Nanobody design against a cytosolic protein from Planococcaceae

Target sequence: MKLINWSYAKRYNIKATFDEFPHVVVLFRQIGGYYFIYSMKGLTPEHVPGRREYVQMEYLLNKELGQLDAYLRRKSR

Starting nanobody, numbered sequentially along the chain: DVQLVESGGGLVQAGGSLGLSCAASGTISSNNVMGWYRQAPGKQREMVATSLSDGDTEYADSAKGRFTISRDNAKNTVYLQMNSLKPEDTAVYYCNYIEFREGRGLKSYWGQGTQVTVSS

The predicted pose of the binder on its target:
Amino acid sequence: MKLINWSYAKRYNIKATFDEFPHVVVLFRQIGGYYFIYSMKGLTPEHVPGRREYVQMEYLLNKELGQLDAYLRRKSR
Amino acid sequence: DVQLVESGGGLVQAGGSLGLSCAASGTISSNNVMGWYRQAPGKQREMVATSLSDGDTEYADSAKGRFTISRDNAKNTVYLQMNSLKPEDTAVYYCNYIEFREGRGLKSYWGQGTQVTVSS
């Protein structure tokens, strides 16, 4: 999985796209110094990301934005 | 788990209006999207409108200007007001609930569907 692009959205949230889900816009929010997925736009019932892809998306964005250490040390919520 | 109950479907003349509702019950997460999808005979299920718990919304092009999604977070209920209905809006309308679970993936729940039939 590759991060294709990302940009800031309202209130410093982030929208990103990934090569394995090119029509899905993944929305990230920052809490505690790292980003996590809070929504997705353009999901279809046939192409829903599984747990592995979901965690890969979070990993890749936090790596891109220099927050990977914080993300890897996160406590479960 | 989450249970979804849709209501409000029916038969209506072209140009008319219908309101749909969907109540979610069970363990409701703070990070969720509720919305409406539809499936006409012989077609794939398609998005109509979605609402995030923070009030952000998305509409299919076919719904813009005619349909309005709203939600009541206190009741965990989402509504779809459909105006200026056309025969091509005829479909089974499904409520959808998606929760986003940090580091654990997403989980999607579907209602049983409610029939909307628009006659010319």

All structures and effects on binding described here come from computation, not measurement.

1. In the binder's CDR3, E102 contacts target Y34 and F36 and forms a salt bridge with R77, while G103 hydrogen-bonds to the backbone of target E58. What does E102L+G103Y do? Result: It is predicted to impair binding severely, with no reliable pose. Lost polar contacts or added bulk could be responsible. The starting design stays.

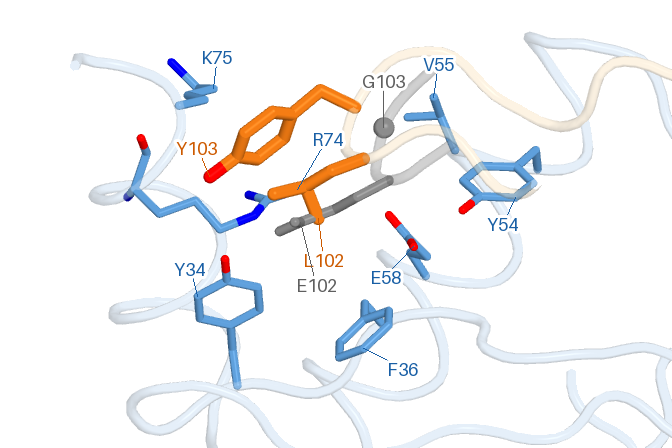
E102L+G103Y near target Y34, F36, Y54 and E58, with old side chains gray, new ones orange and target residues blue. Throughout, dashed lines are the polar contacts of just the one model drawn; the discussion ignores those that don't recur across predictions.

2. CDR3 residue G105 grazes target R51 and Y54. How does G105Y fare? Result: This edit is predicted to impair binding greatly and is dropped. No convincing complex forms, perhaps because the loop needs glycine's small size or flexibility.

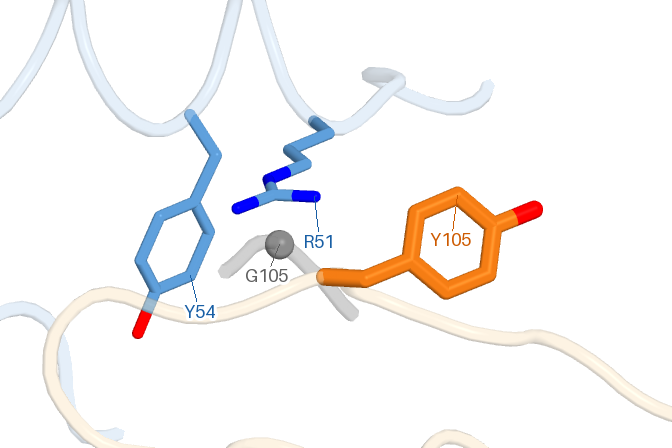
G105Y beside target R51 and Y54.

3. Binder E58, in CDR2, rests against target K41. In CDR3, F100 covers the target's I37–M40 strand and G105 brushes its helix. What follows from E58D+F100Y+G105S? Result: The variant is predicted to impair binding sharply and is discarded. Its pose is uncertain, and although it again replaces G105, no single edit can be blamed.

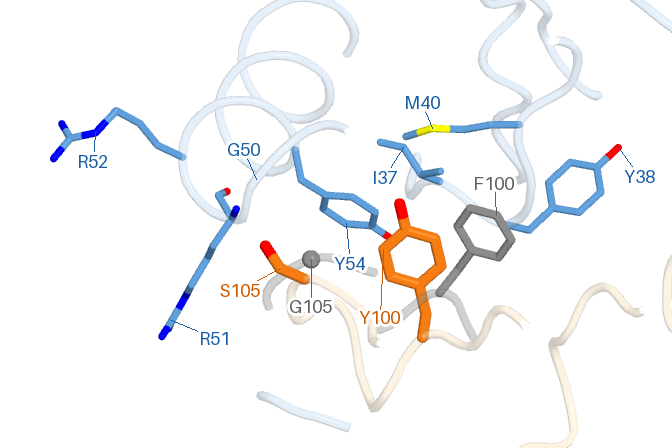
F100Y+G105S overlaid on the earlier pose, near target I37, Y38, M40 and R51.

4. CDR2 residue D56 has no lasting contact. In CDR3, I98 skims target L43, and L106 lies against target M40, V48 and Y54. What about D56Q+I98Q+L106H? Result: The set is predicted to impair binding heavily, giving no dependable pose, and is not kept. Polar side chains may suit this hydrophobic patch poorly.

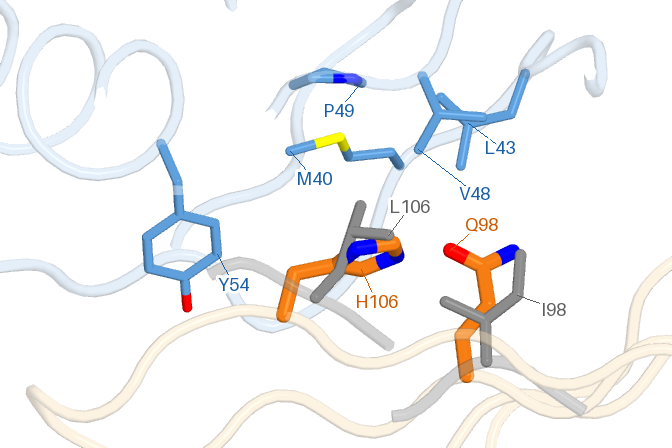
I98Q+L106H near target M40, L43, V48 and Y54.

5. Binder E102 pairs with target R77, and L106 meets target M40, V48 and Y54. How does shortening both with E102G+L106A turn out? Result: The pair is predicted to improve binding and becomes the best design so far. The pose shifts: G102 only grazes target Y54, while A106 touches V48 and makes a backbone-to-backbone hydrogen bond with P49. Binder D56 gains a salt bridge to target K41 and N96 reaches P45, though binder E58 leaves K41 and F100 leaves I37. Smaller residues may let CDR3 settle differently, making the R77 salt bridge dispensable.

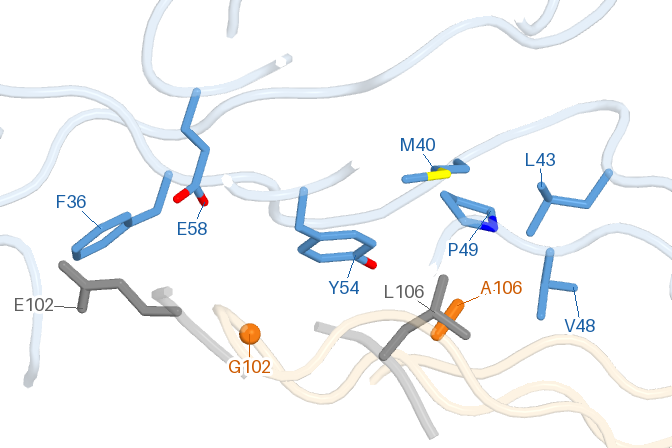
E102G+L106A near target M40, V48, P49 and Y54.

6. Binder I98 now sits against target L43 and P45, and F100 against S39, M40 and L43. What is the effect of I98L+F100R? Result: The variant is predicted to impair binding badly and is set aside. It has no trustworthy pose, which could reflect the reshaped side chain at 98, the charge at 100, or both.

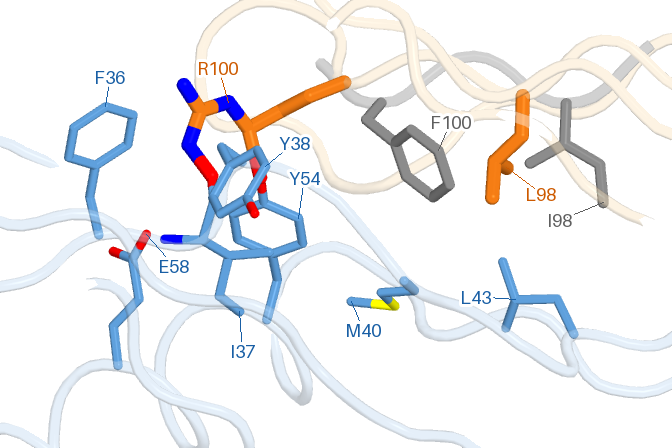
I98L+F100R near target I37, Y38, M40 and L43.

7. Binder A106 touches target V48 and bonds to the backbone of P49. What does A106I bring? Result: It is predicted to impair binding, so alanine stays. I106 contacts target M40, V48, P49 and Y54, but the P49 hydrogen bond disappears, as does one from binder S108 to target P45. Close backbone approach seems to matter more here than extra hydrophobic surface.

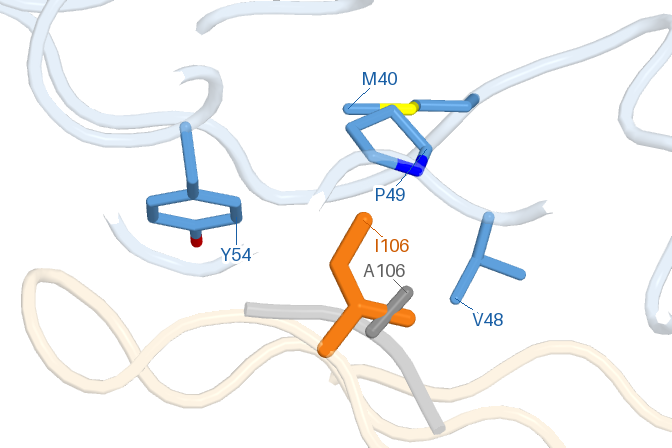
A106I among target M40, V48, P49 and Y54.

8. Binder I98 lies on L43 and P45 of the target loop. How does I98M compare? Result: Methionine is predicted to impair binding strongly and is rejected. The model finds no reliable pose, suggesting that a flexible hydrophobic chain cannot stand in for isoleucine's branched shape.

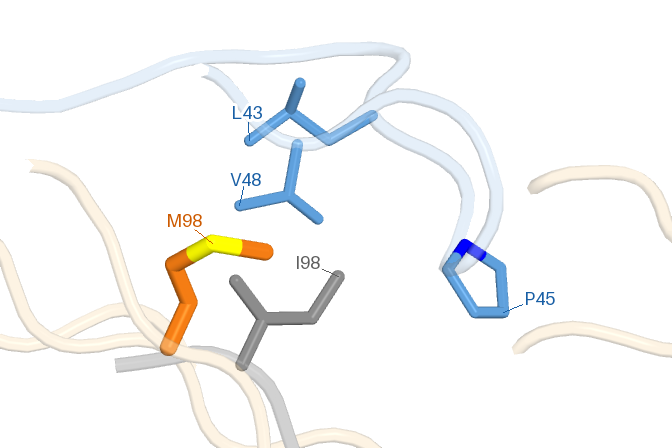
I98M near target L43, P45 and V48.

9. N32, in CDR1, makes no consistent target contact. What happens with N32L? Result: The edit is predicted to improve binding and is carried forward. L32 has no steady contact either, but binder D54 gains hydrogen bonds to target Y12 and the backbone of R11. The effect is presumably indirect, perhaps through the positioning of neighbouring CDR2.

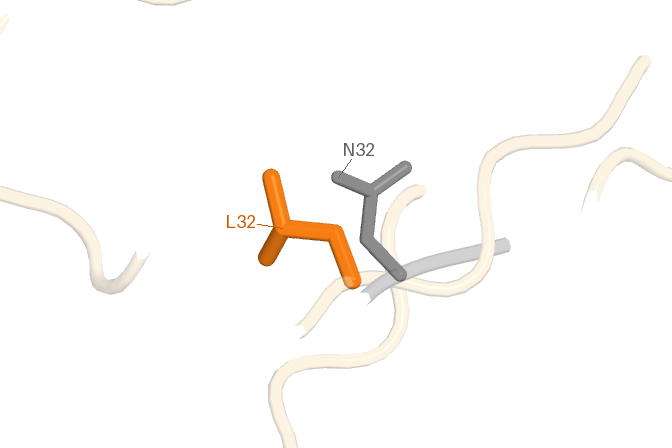
N32L, with no target residue close enough to be drawn.

10. CDR2 residue L52 leans on target K41. CDR3 residue S108 touches target P45 and V48 and hydrogen-bonds to the P45 backbone. What comes of L52D+S108V? Result: Together they are predicted to improve binding, and both are kept. D52 forms a salt bridge with K41, while V108 retains the P45 and V48 packing without the hydrogen bond. Binder D54 loses its contacts with target R11 and Y12. An acid beside lysine and a valine on a nonpolar patch are both plausible sources of the gain.

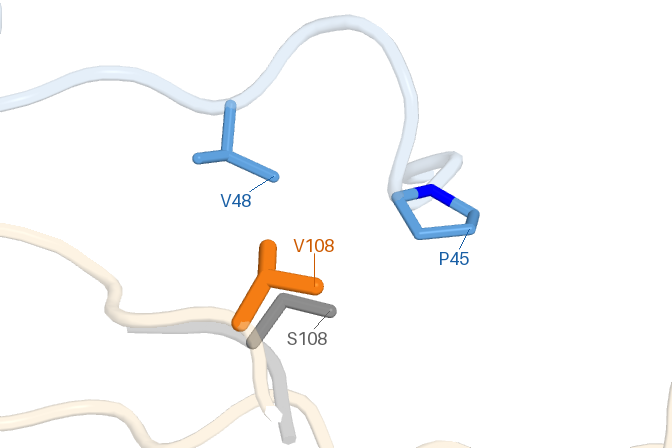
S108V beside target P45 and V48.

11. Binder I98 still contacts target L43 and P45. What is expected of I98A? Result: Alanine is predicted to impair binding drastically, so isoleucine remains. No credible pose emerges, probably because a methyl group is too short to support the target loop.

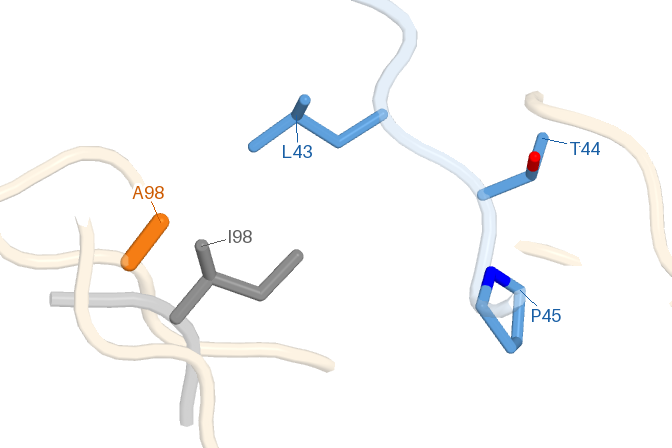
I98A near target L43, T44 and P45.

12. In CDR1, S30 has no stable contact and N31 hydrogen-bonds to the backbone of target Y38. In CDR3, G103 lightly touches target R51, Y54 and K75. How does S30R+N31I+G103Y perform? Result: This variant is predicted to improve binding and becomes the best design so far. R30 takes over the Y38 hydrogen bond and also packs against that residue, I31 has no steady contact, and Y103 rests on target Y54. Binder I98 extends to target T44 and V48, while F100 trades S39, M40 and L43 for I37. G103Y also featured in variant 1, so its value may depend on the other edits and the shifted pose.

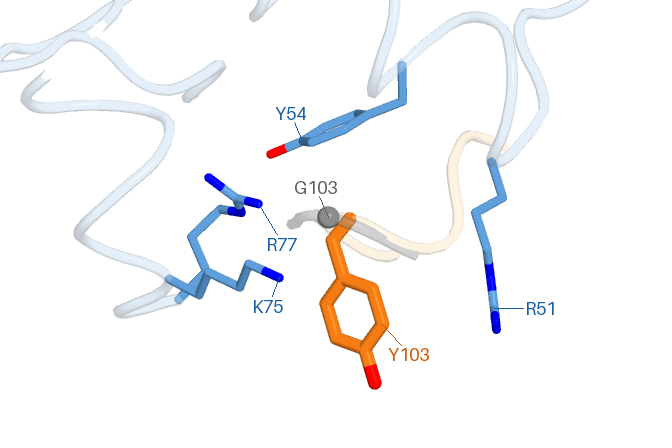
G103Y near target R51, Y54, K75 and R77.

13. Binder I98 now spans target L43, T44, P45 and V48. What does I98F change? Result: It is predicted to impair binding markedly and is not adopted. F98 touches the same residues, but binder N96 loses target P45 and A106 loses V48. The ring may prop the loop away from these neighbours.

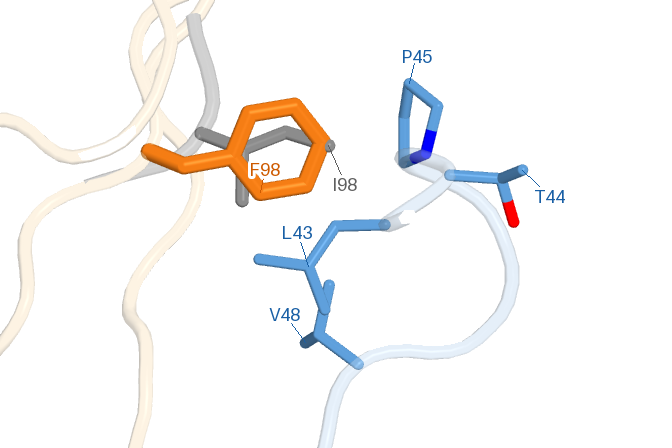
I98F against target L43, T44, P45 and V48.

14. Binder G105 makes glancing contact with target P49, G50, R51 and Y54. How does G105L fare? Result: Leucine is predicted to impair binding severely, and glycine stays. L105 packs against target R51, but binder R104 moves onto target Y54 and close to the like-charged K75. Binder R30, I98 and F100 also lose packing. As with tyrosine, a side chain here seems to disturb the fit of CDR3.

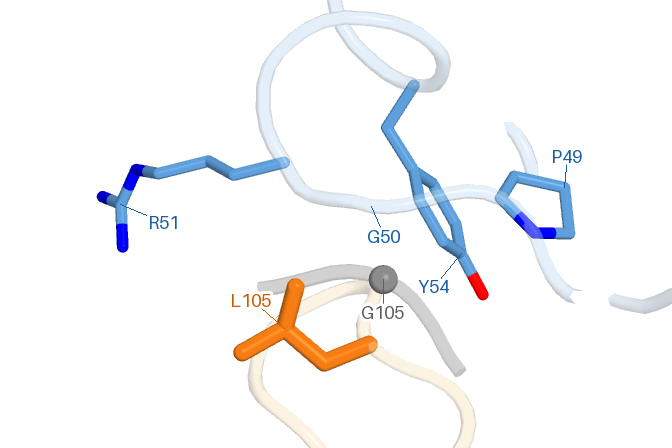
G105L near target P49, G50, R51 and Y54.

15. Binder R30 holds target Y38, and D56 forms a salt bridge with target K41. What follows from R30G+D56G? Result: The pair is predicted to impair binding and is dropped. Neither glycine keeps a steady contact, so at least one of the lost interactions probably contributes.

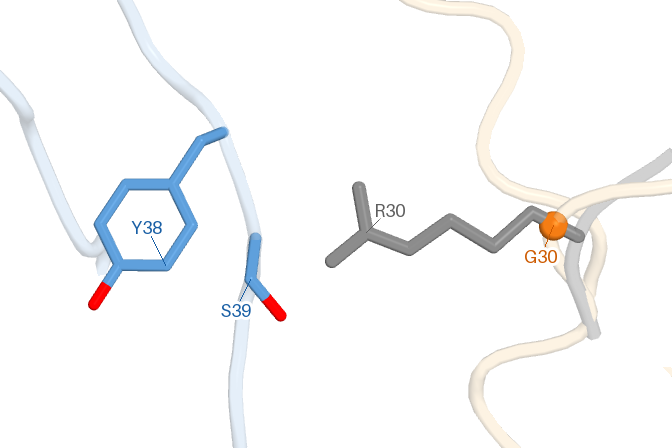
R30G near target Y38 and S39.

16. Binder I98 covers target L43, T44, P45 and V48, and F100 meets target I37, Y38 and Y54. What does I98Y+F100Y do? Result: The variant is predicted to impair binding greatly, with no reliable pose, and is discarded. A ring at 98 could explain this, as with I98F, leaving the role of F100Y unclear.

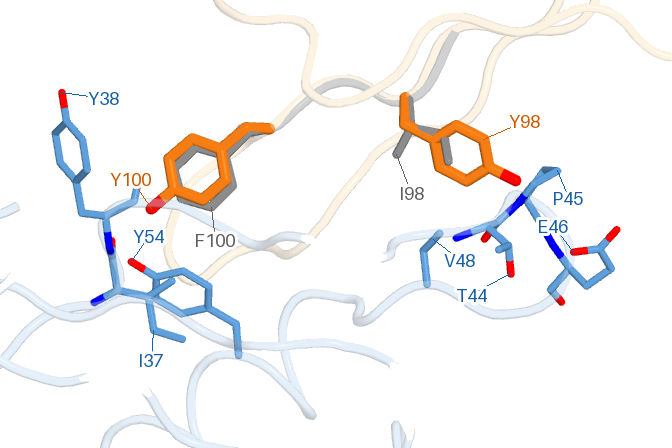
I98Y+F100Y overlaid on the earlier pose, near target I37, Y38, P45, V48 and Y54.

The best design overall is variant 12, carrying S30R+N31I+N32L+L52D+E102G+G103Y+L106A+S108V. Its interface is confidently modelled, and it is predicted to bind far better than the starting nanobody.

Final sequence: DVQLVESGGGLVQAGGSLGLSCAASGTISRILVMGWYRQAPGKQREMVATSDSDGDTEYADSAKGRFTISRDNAKNTVYLQMNSLKPEDTAVYYCNYIEFRGYRGAKVYWGQGTQVTVSS

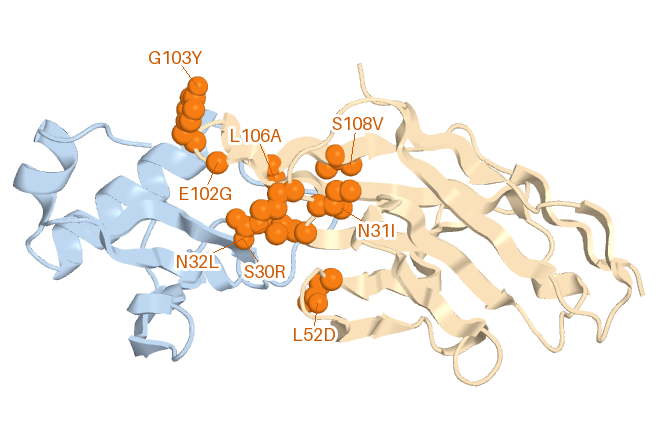
The final complex, with the target pale blue, the binder pale orange and side chains that differ from the start as orange spheres.

The predictions favor a close, largely nonpolar fit around the target's L43–P49 loop. Binder I98 is central, with V108 and A106 meeting target V48, and binder Y37, N96, V108 and W110 surrounding P45. Position 106 appears to do best when small enough to allow the backbone bond to P49.

Elsewhere, the favored design places aromatic F100 and Y103 against target Y54, with F100 also reaching I37 and Y38, and R30 bonding to the Y38 backbone. Acidic binder residues D52, D54 and D56 gather around target K41, and D54 also pairs with R11. Leucine at 32 is favored despite lacking steady contact. Most of these choices arrived in combination, so their individual worth is uncertain.

The predictions argue against replacing I98, whether with a smaller, more flexible or aromatic residue, and against enlarging G105 or A106. Every variant replacing F100 also fares poorly, though each changes another sensitive position as well.